# A helical minibinder against a TfoX N-terminal domain protein

This site on a TfoX N-terminal domain-containing protein from Pleomorphomonadaceae mixes exposed methionines and aromatic rings with charged side chains. A binder has to cover the greasy surface while compensating any polar group that it cuts off from water. The binder here has 76 residues in three helices. All structures and binding effects below are predicted by computation, not measured at the bench.

Target sequence: MFALCSRRSMVGASMADDGFREFLRDLMEPLGGVAFRKMFGGLSIYQDGMVFALEIDGSLYFKVDDETRGRFVAEDCPQFEYTTKDGRTAQMPYWRAPERLYDEPDEFLDWCRAAVGVARRSEAAKAEEKARKASRKRKAAADTH

Starting binder: SERERRIREAVEDFEDLYRDMKPILGPDYSEAILEEARRRFLEFLREGGYRIRVREALGAFLDLVMELAREARAAQ

This is the structural model for those sequences.
Amino acid sequence: MFALCSRRSMVGASMADDGFREFLRDLMEPLGGVAFRKMFGGLSIYQDGMVFALEIDGSLYFKVDDETRGRFVAEDCPQFEYTTKDGRTAQMPYWRAPERLYDEPDEFLDWCRAAVGVARRSEAAKAEEKARKASRKRKAAADTH
Amino acid sequence: SERERRIREAVEDFEDLYRDMKPILGPDYSEAILEEARRRFLEFLREGGYRIRVREALGAFLDLVMELAREARAAQ
């Protein structure tokens, strides 16, 4: 039902986040193992304990790395930005999903799987770096005699 | 309680965001500064900050990082 609604009414009612969030839950359901948690007025979206997407202010953002960035650039999707009190902007490695995907369920799931792949690569890289730092600390401590 | 659950969830969600922020901020700020800012921001969340929105949370965290970096330079 909600998947066939004009996305303009749902976008125009972004303050009524429950409708869009239920739509995302339904659309992501075939992915399996997806959990949604409230995050600072939005949602963080996980598979297997790894965050791969965020819902913020009525927009869905997928986690992105160098392997997947090109498809977002090609569709003119913006990267998520935030601002300090001094007006400086900064970015997270999350990019807005192309709106067209909401009418393409199979492709939408493919983009979800790509974002899960990004999350998995990111978690593996962080775990390896953490282990490397712990090894250096133990070695440094041993070298002090 | 509902407050305790919301705080726990906010803490967990911030920790995930911090993992994403840390590699981006690391060239500009020492690990010691980032970890101290993380610790102080977690306390802020527990004291009621869990209610703020994501852009505000990320901005406030970066504000804290920059403040601590300024204080560290001034203490030298």

At the start, binder helix 1 runs past target R37, M39, F40, K63 and Y94, while helix 3 meets target D57, F80, Y82 and T84. Each variant carries replacements in the binder and is compared with the current lead, the best design so far, from which it is made.

## Helix 3 and the aromatic patch

Introduce L58→V and what you get is a decline in predicted binding. In helix 3, leucine rests against target F80, Y82 and M92, whereas valine only grazes the two rings and no longer reaches M92. The shorter side chain probably leaves this patch underfilled, and L58 stays.

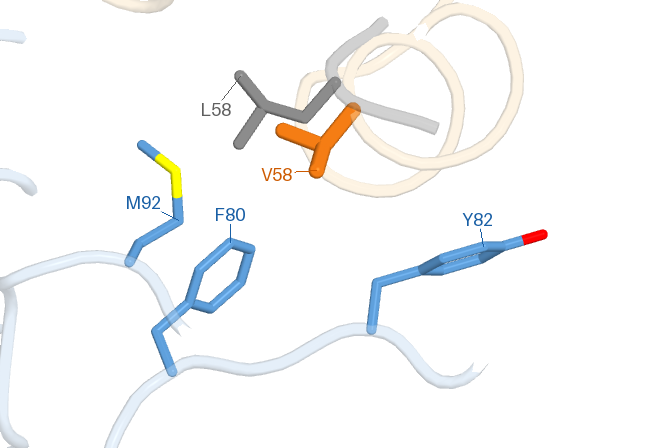
L58→V is shown with the old side chain in gray, the new one in orange, and target F80, Y82 and M92 in blue. Each close-up shows one of several predicted models, with close polar atoms joined by dashes; the text goes by what most predictions agree on, which may be fewer bonds.

## Helix 1 and positions outside the main contact surface

For this binder, D13→G together with I52→L is predicted to help binding. In helix 1, D13 forms a salt bridge with target R37, a hydrogen bond with S44 and a contact with M39. Glycine trades these for a backbone-to-backbone hydrogen bond with target K38, perhaps by letting the helix approach more closely. Loop position 52 only brushes target F40 with either side chain. Neither replacement is tested alone, so they share the credit, and both enter the current lead.

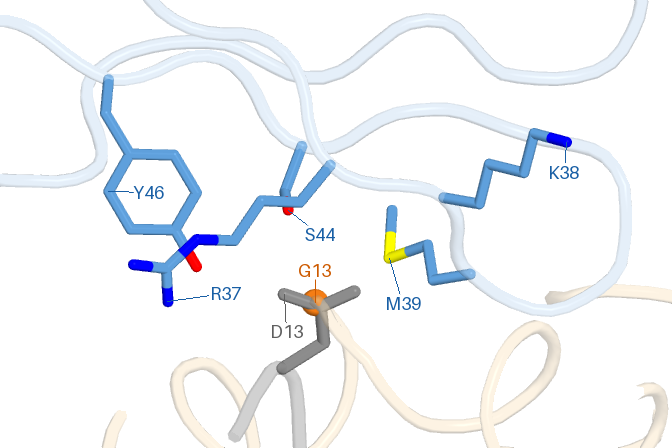
D13→G is shown beside target R37, K38, M39, S44 and Y46.

In terms of predicted binding, Y29→F is a step backward from the current lead. The replacement removes a hydroxyl from a binder loop. Neither ring keeps a steady contact with the target in this comparison, so the contacts do not explain the loss. Y29 stays.

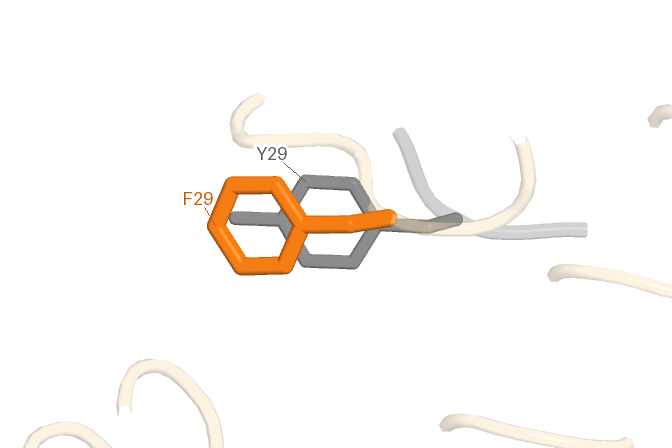
Y29→F is shown with no target residue near enough to draw.

Introduce G13→M and there is essentially no shift in modelled binding. Methionine gives up the backbone hydrogen bond to target K38 and lies against target M39 and L54. Binder L17 loses those same two partners, and binder D16 loses its hydrogen bond to target Y46. The gains and losses plausibly cancel, and the lead keeps glycine.

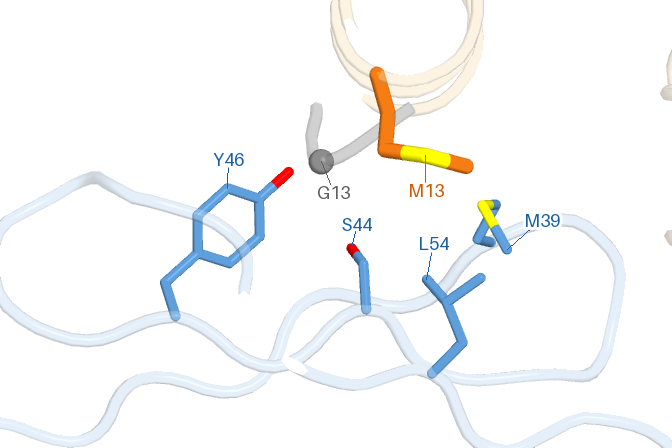
G13→M is shown near target M39, S44, Y46 and L54, with the old binder laid onto the new pose.

For this binder, E31→D greatly helps predicted binding. The replacement shortens an acidic side chain in helix 2, and neither version has a lasting target contact. Elsewhere, binder E12 gains a salt bridge with target R37, binder I24 and M66 meet target P93 and T84 respectively, and binder L17 leaves target Y94. An indirect effect on the binder's shape or seating is possible, but no contact at position 31 accounts for the gain. D31 joins the current lead.

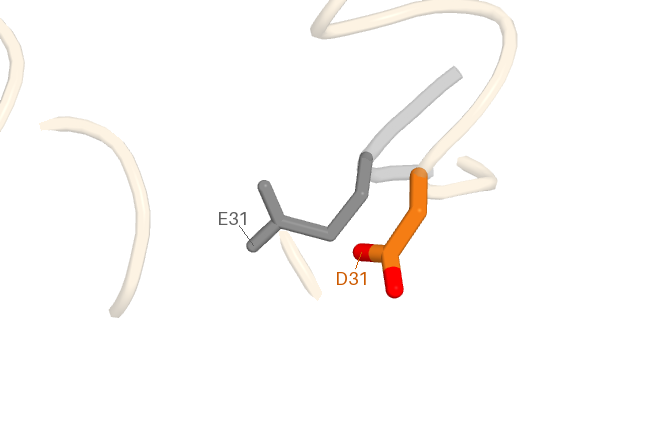
E31→D is shown with the old binder laid onto the new pose and no target residue within drawing range.

## The target-facing side of helix 1

In terms of computed binding, R19→E is a step down from the current lead. Binder R19 sits close to the like charge of target K126, and glutamate rests against that lysine instead. Although this removes an apparent repulsion, binder I24 loses target P93 and binder M66 loses target T84, which may outweigh any benefit. R19 is retained.

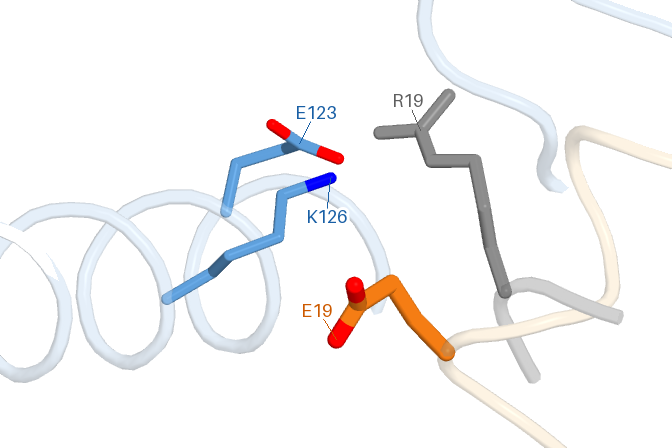
R19→E is shown with target E123 and K126.

Introduce R19→D and the result is a decline in expected binding. Aspartate forms a salt bridge with target K126, but binder I24 shifts from target P93 toward A90, Q91 and M92, and binder M21 and M66 each lose a contact. Both acids thus fare worse than arginine, which stays. One possible reason is nearby target E123, whose negative charge would suit arginine better.

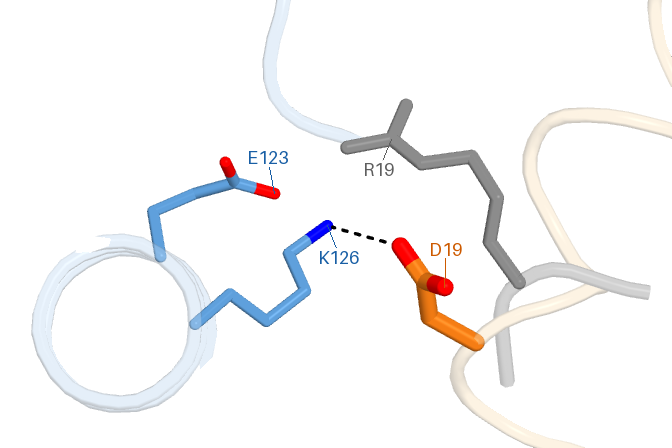
R19→D is shown with target E123 and K126.

For this binder, F14→L severely hinders modelled binding. Binder F14 lies against target F40. Leucine still touches that ring and adds target M39, while binder E9 and D20 lose their packing against target K38 and Y94 respectively. The size of the loss suggests that a flat ring fits here in a way that a branched aliphatic group cannot. F14 stays.

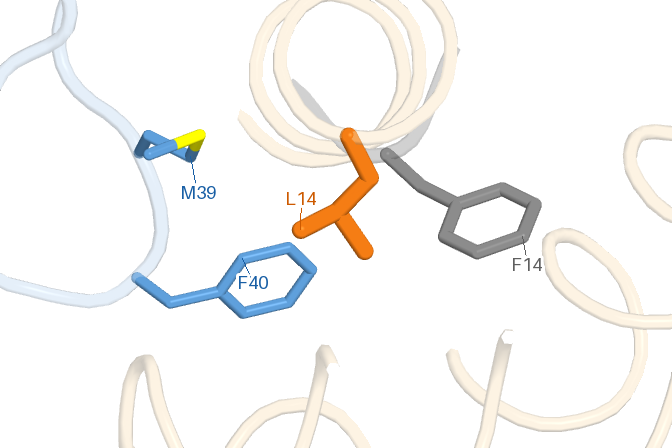
F14→L is shown against target M39 and F40.

In terms of predicted binding, D20→L with R55→I is a long step backward. Binder D20 forms a salt bridge with target K63 and a hydrogen bond with Y94, whereas leucine offers only nonpolar contact with target M39, V51, L54, M92 and Y94. In helix 3, R55 pairs with target D57, hydrogen-bonds to Y61 and the E81 backbone, and lies along F80 and Y82. Isoleucine keeps only the F80 contact. Losing both polar networks probably causes the drop, though the cost cannot be divided between the replacements. Neither is kept.

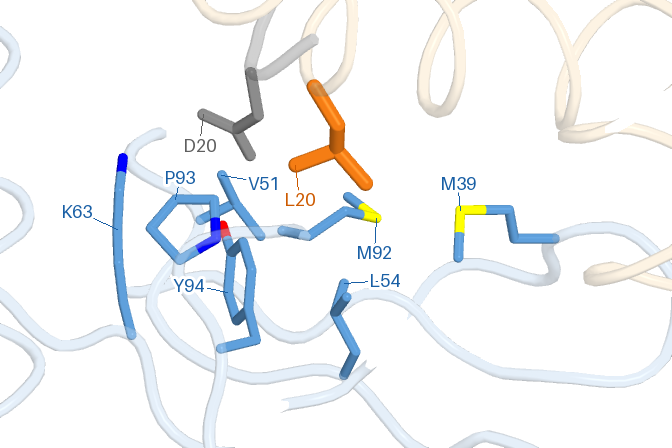
D20→L is shown among target M39, V51, L54, K63, M92, P93 and Y94.

Introduce L17→W and computed binding stays about where it is. Leucine touches target M39, F40, L54 and M92, and tryptophan keeps all but L54. This hydrophobic surface seems to accommodate the extra bulk without rewarding it, so the lead retains L17.

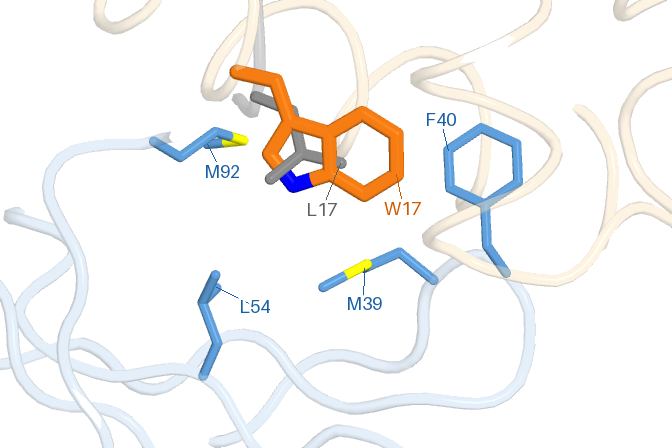
L17→W is shown with target M39, F40, L54 and M92.

For this binder, E12→W is expected to hinder binding. Glutamate forms a salt bridge with target R37, while tryptophan simply leans on it. Binder I24 also loses target P93, and binder D63 loses target T84, so the cost may lie in the charge pair, the more distant packing or both. E12 stays.

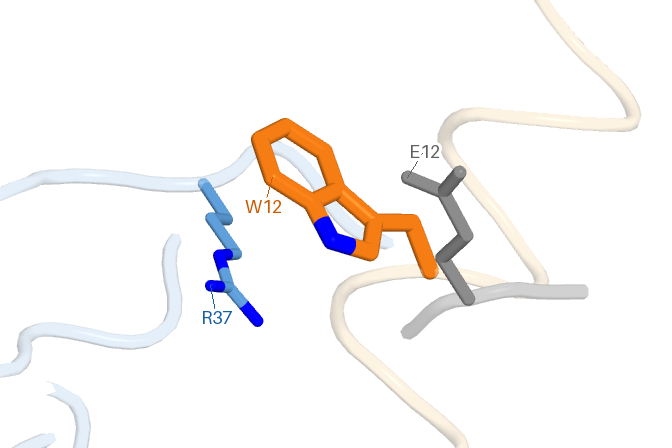
E12→W is shown next to target R37.

In terms of modelled binding, D16→M is an improvement over the current lead. Aspartate forms a salt bridge with target R37 and a hydrogen bond with Y46, while methionine settles against target M39 and V51. The gain comes even though binder E12 also loses its bridge to target R37. A flexible nonpolar chain likely suits this spot better than a carboxylate, which is costly to take out of water. M16 is carried forward.

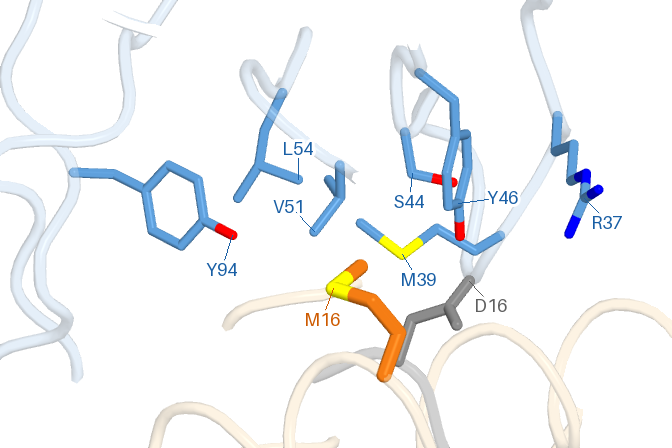
D16→M is shown among target R37, M39, Y46, V51 and their neighbours.

## Polar contacts and the edges of the site

Introduce D63→N and what you get is no real shift in predicted binding. In helix 3, D63 touches target T84 and K85 and hydrogen-bonds to the K85 backbone. Asparagine only skims target T84, K85 and D86, which suggests that the original contacts contribute little. The lead keeps D63.

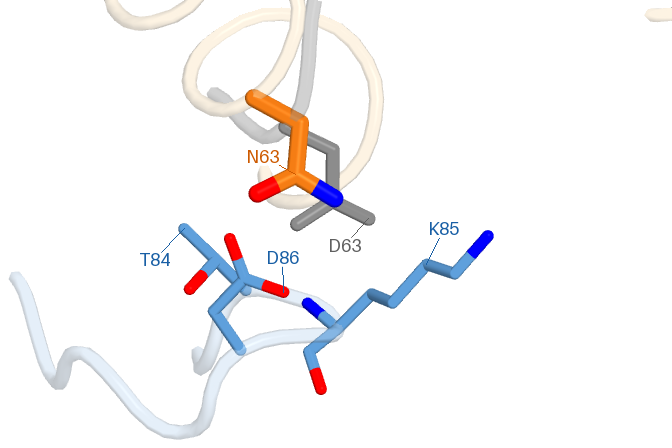
D63→N is shown with target T84, K85 and D86.

For this binder, R53→I is predicted to be binding-neutral. This loop arginine forms a salt bridge with target D57, whereas isoleucine makes only glancing contact with target F40. Binder R55 loses its own bridge to D57 too, so pairing with that aspartate appears dispensable. With nothing gained, R53 stays.

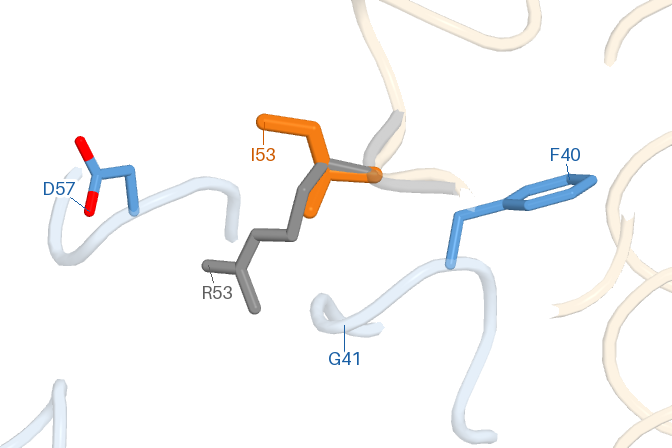
R53→I is shown near target F40, G41 and D57.

In terms of computed binding, D20→K falls far behind the current lead. Lysine gives up the helix 1 aspartate's salt bridge to target K63 and hydrogen bond to Y94. It touches target M92 but places a positive charge near target K63 and K126, and binder M21 and I24 lose packing as well. Together with the earlier variant containing leucine here, this points to a need for an acid. D20 stays.

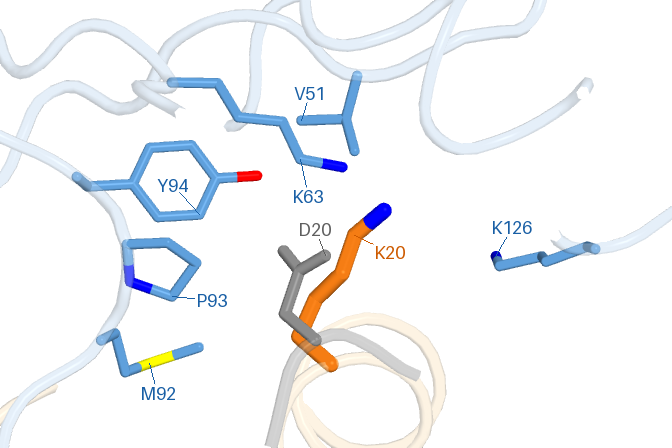
D20→K is shown among target V51, K63, M92, P93, Y94 and K126.

Introduce F14→H with D63→A and modelled binding is about unchanged. Histidine lies against target F40 as phenylalanine does, while alanine keeps target T84 but lets go of K85. Set beside the leucine result, this fits a preference for a flat ring at binder position 14, although the paired replacements could mask each other. Neither is adopted.

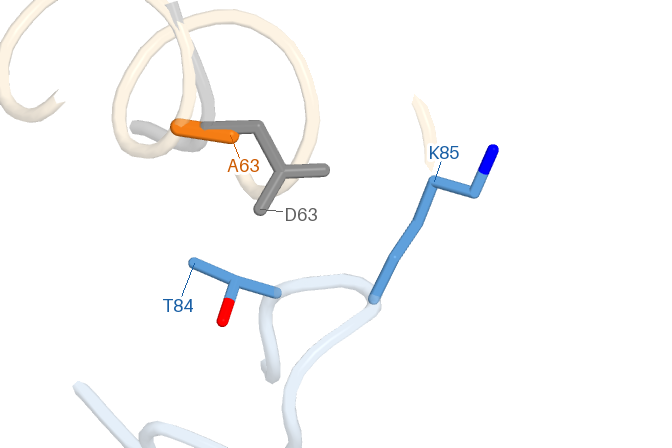
D63→A is shown with target T84 and K85.

For this binder, I24→L with L52→D strongly hinders predicted binding. In the lead, I24 in helix 1 rests on target P93, and loop residue L52 lightly touches target F40. The variant cannot be placed reliably on the target, so its contacts are unknown. A charge beside the F40 ring or a changed fit at P93 might be responsible, but neither is isolated. Both replacements are dropped.

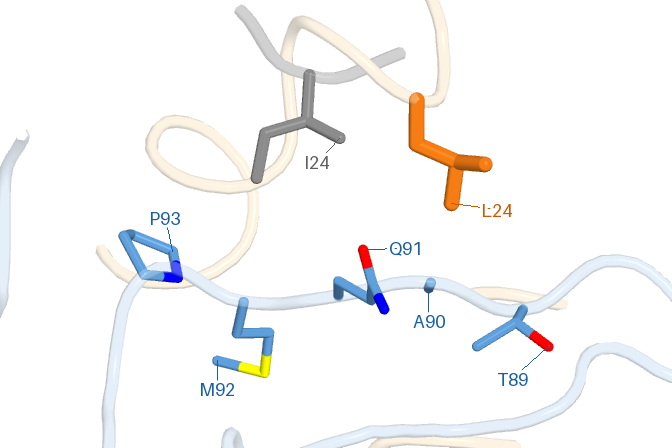
I24→L is shown near target T89, A90, Q91, M92 and P93.

In terms of expected binding, I24→R with R53→M is neither a gain nor a loss. Binder position 24 exchanges its contact with target P93 for a hydrogen bond to the Q91 backbone. Position 53 exchanges its salt bridge with target D57 for contact with G41, and binder M21 gains target Y82. These trades appear to balance, and the lead is unchanged.

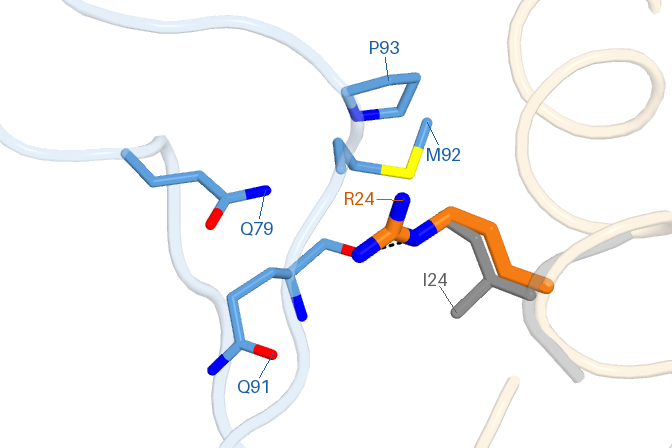
I24→R is shown with target Q79, Q91, M92 and P93.

## The whole interface

The best design overall carries D13→G, D16→M, E31→D and I52→L. It is predicted to bind far better than the start, and its interface is modelled with confidence.

Final binder: SERERRIREAVEGFEMLYRDMKPILGPDYSDAILEEARRRFLEFLREGGYRLRVREALGAFLDLVMELAREARAAQ

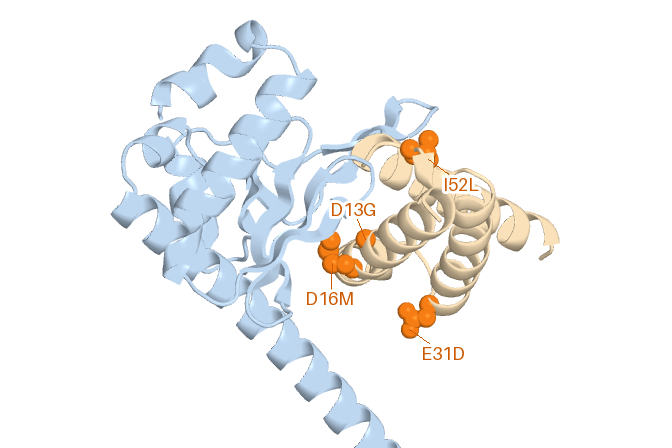
The final complex is shown with the target in pale blue, the binder in pale orange, and side chains that differ from the start as orange spheres.

The predictions favor a hydrophobic centre, with binder M16 and L17 covering target M39, V51 and M92, a flat ring at position 14 against target F40, and leucine's reach at position 58 toward target F80 and Y82. Beside that centre they favor aspartate at position 20, facing target K63 and Y94. Binder R55 makes extensive contacts and seems worth keeping, though it is never replaced alone. They also favor G13 and L52 as a pair, and Y29 and D31 for less clear reasons, although Y29 hydrogen-bonds to target R88 in the final model.

Binder positions 53 and 63 tolerate the replacements tried, and position 17 accepts a larger hydrophobe. The predictions argue against shortening L58, putting leucine at 14 or tryptophan at 12, combining L24 with D52, and placing a positive charge at 20. They also disfavor an acid at 19, where arginine pairs with target E123 in the final model, so a charge is best matched to its whole neighbourhood on the target.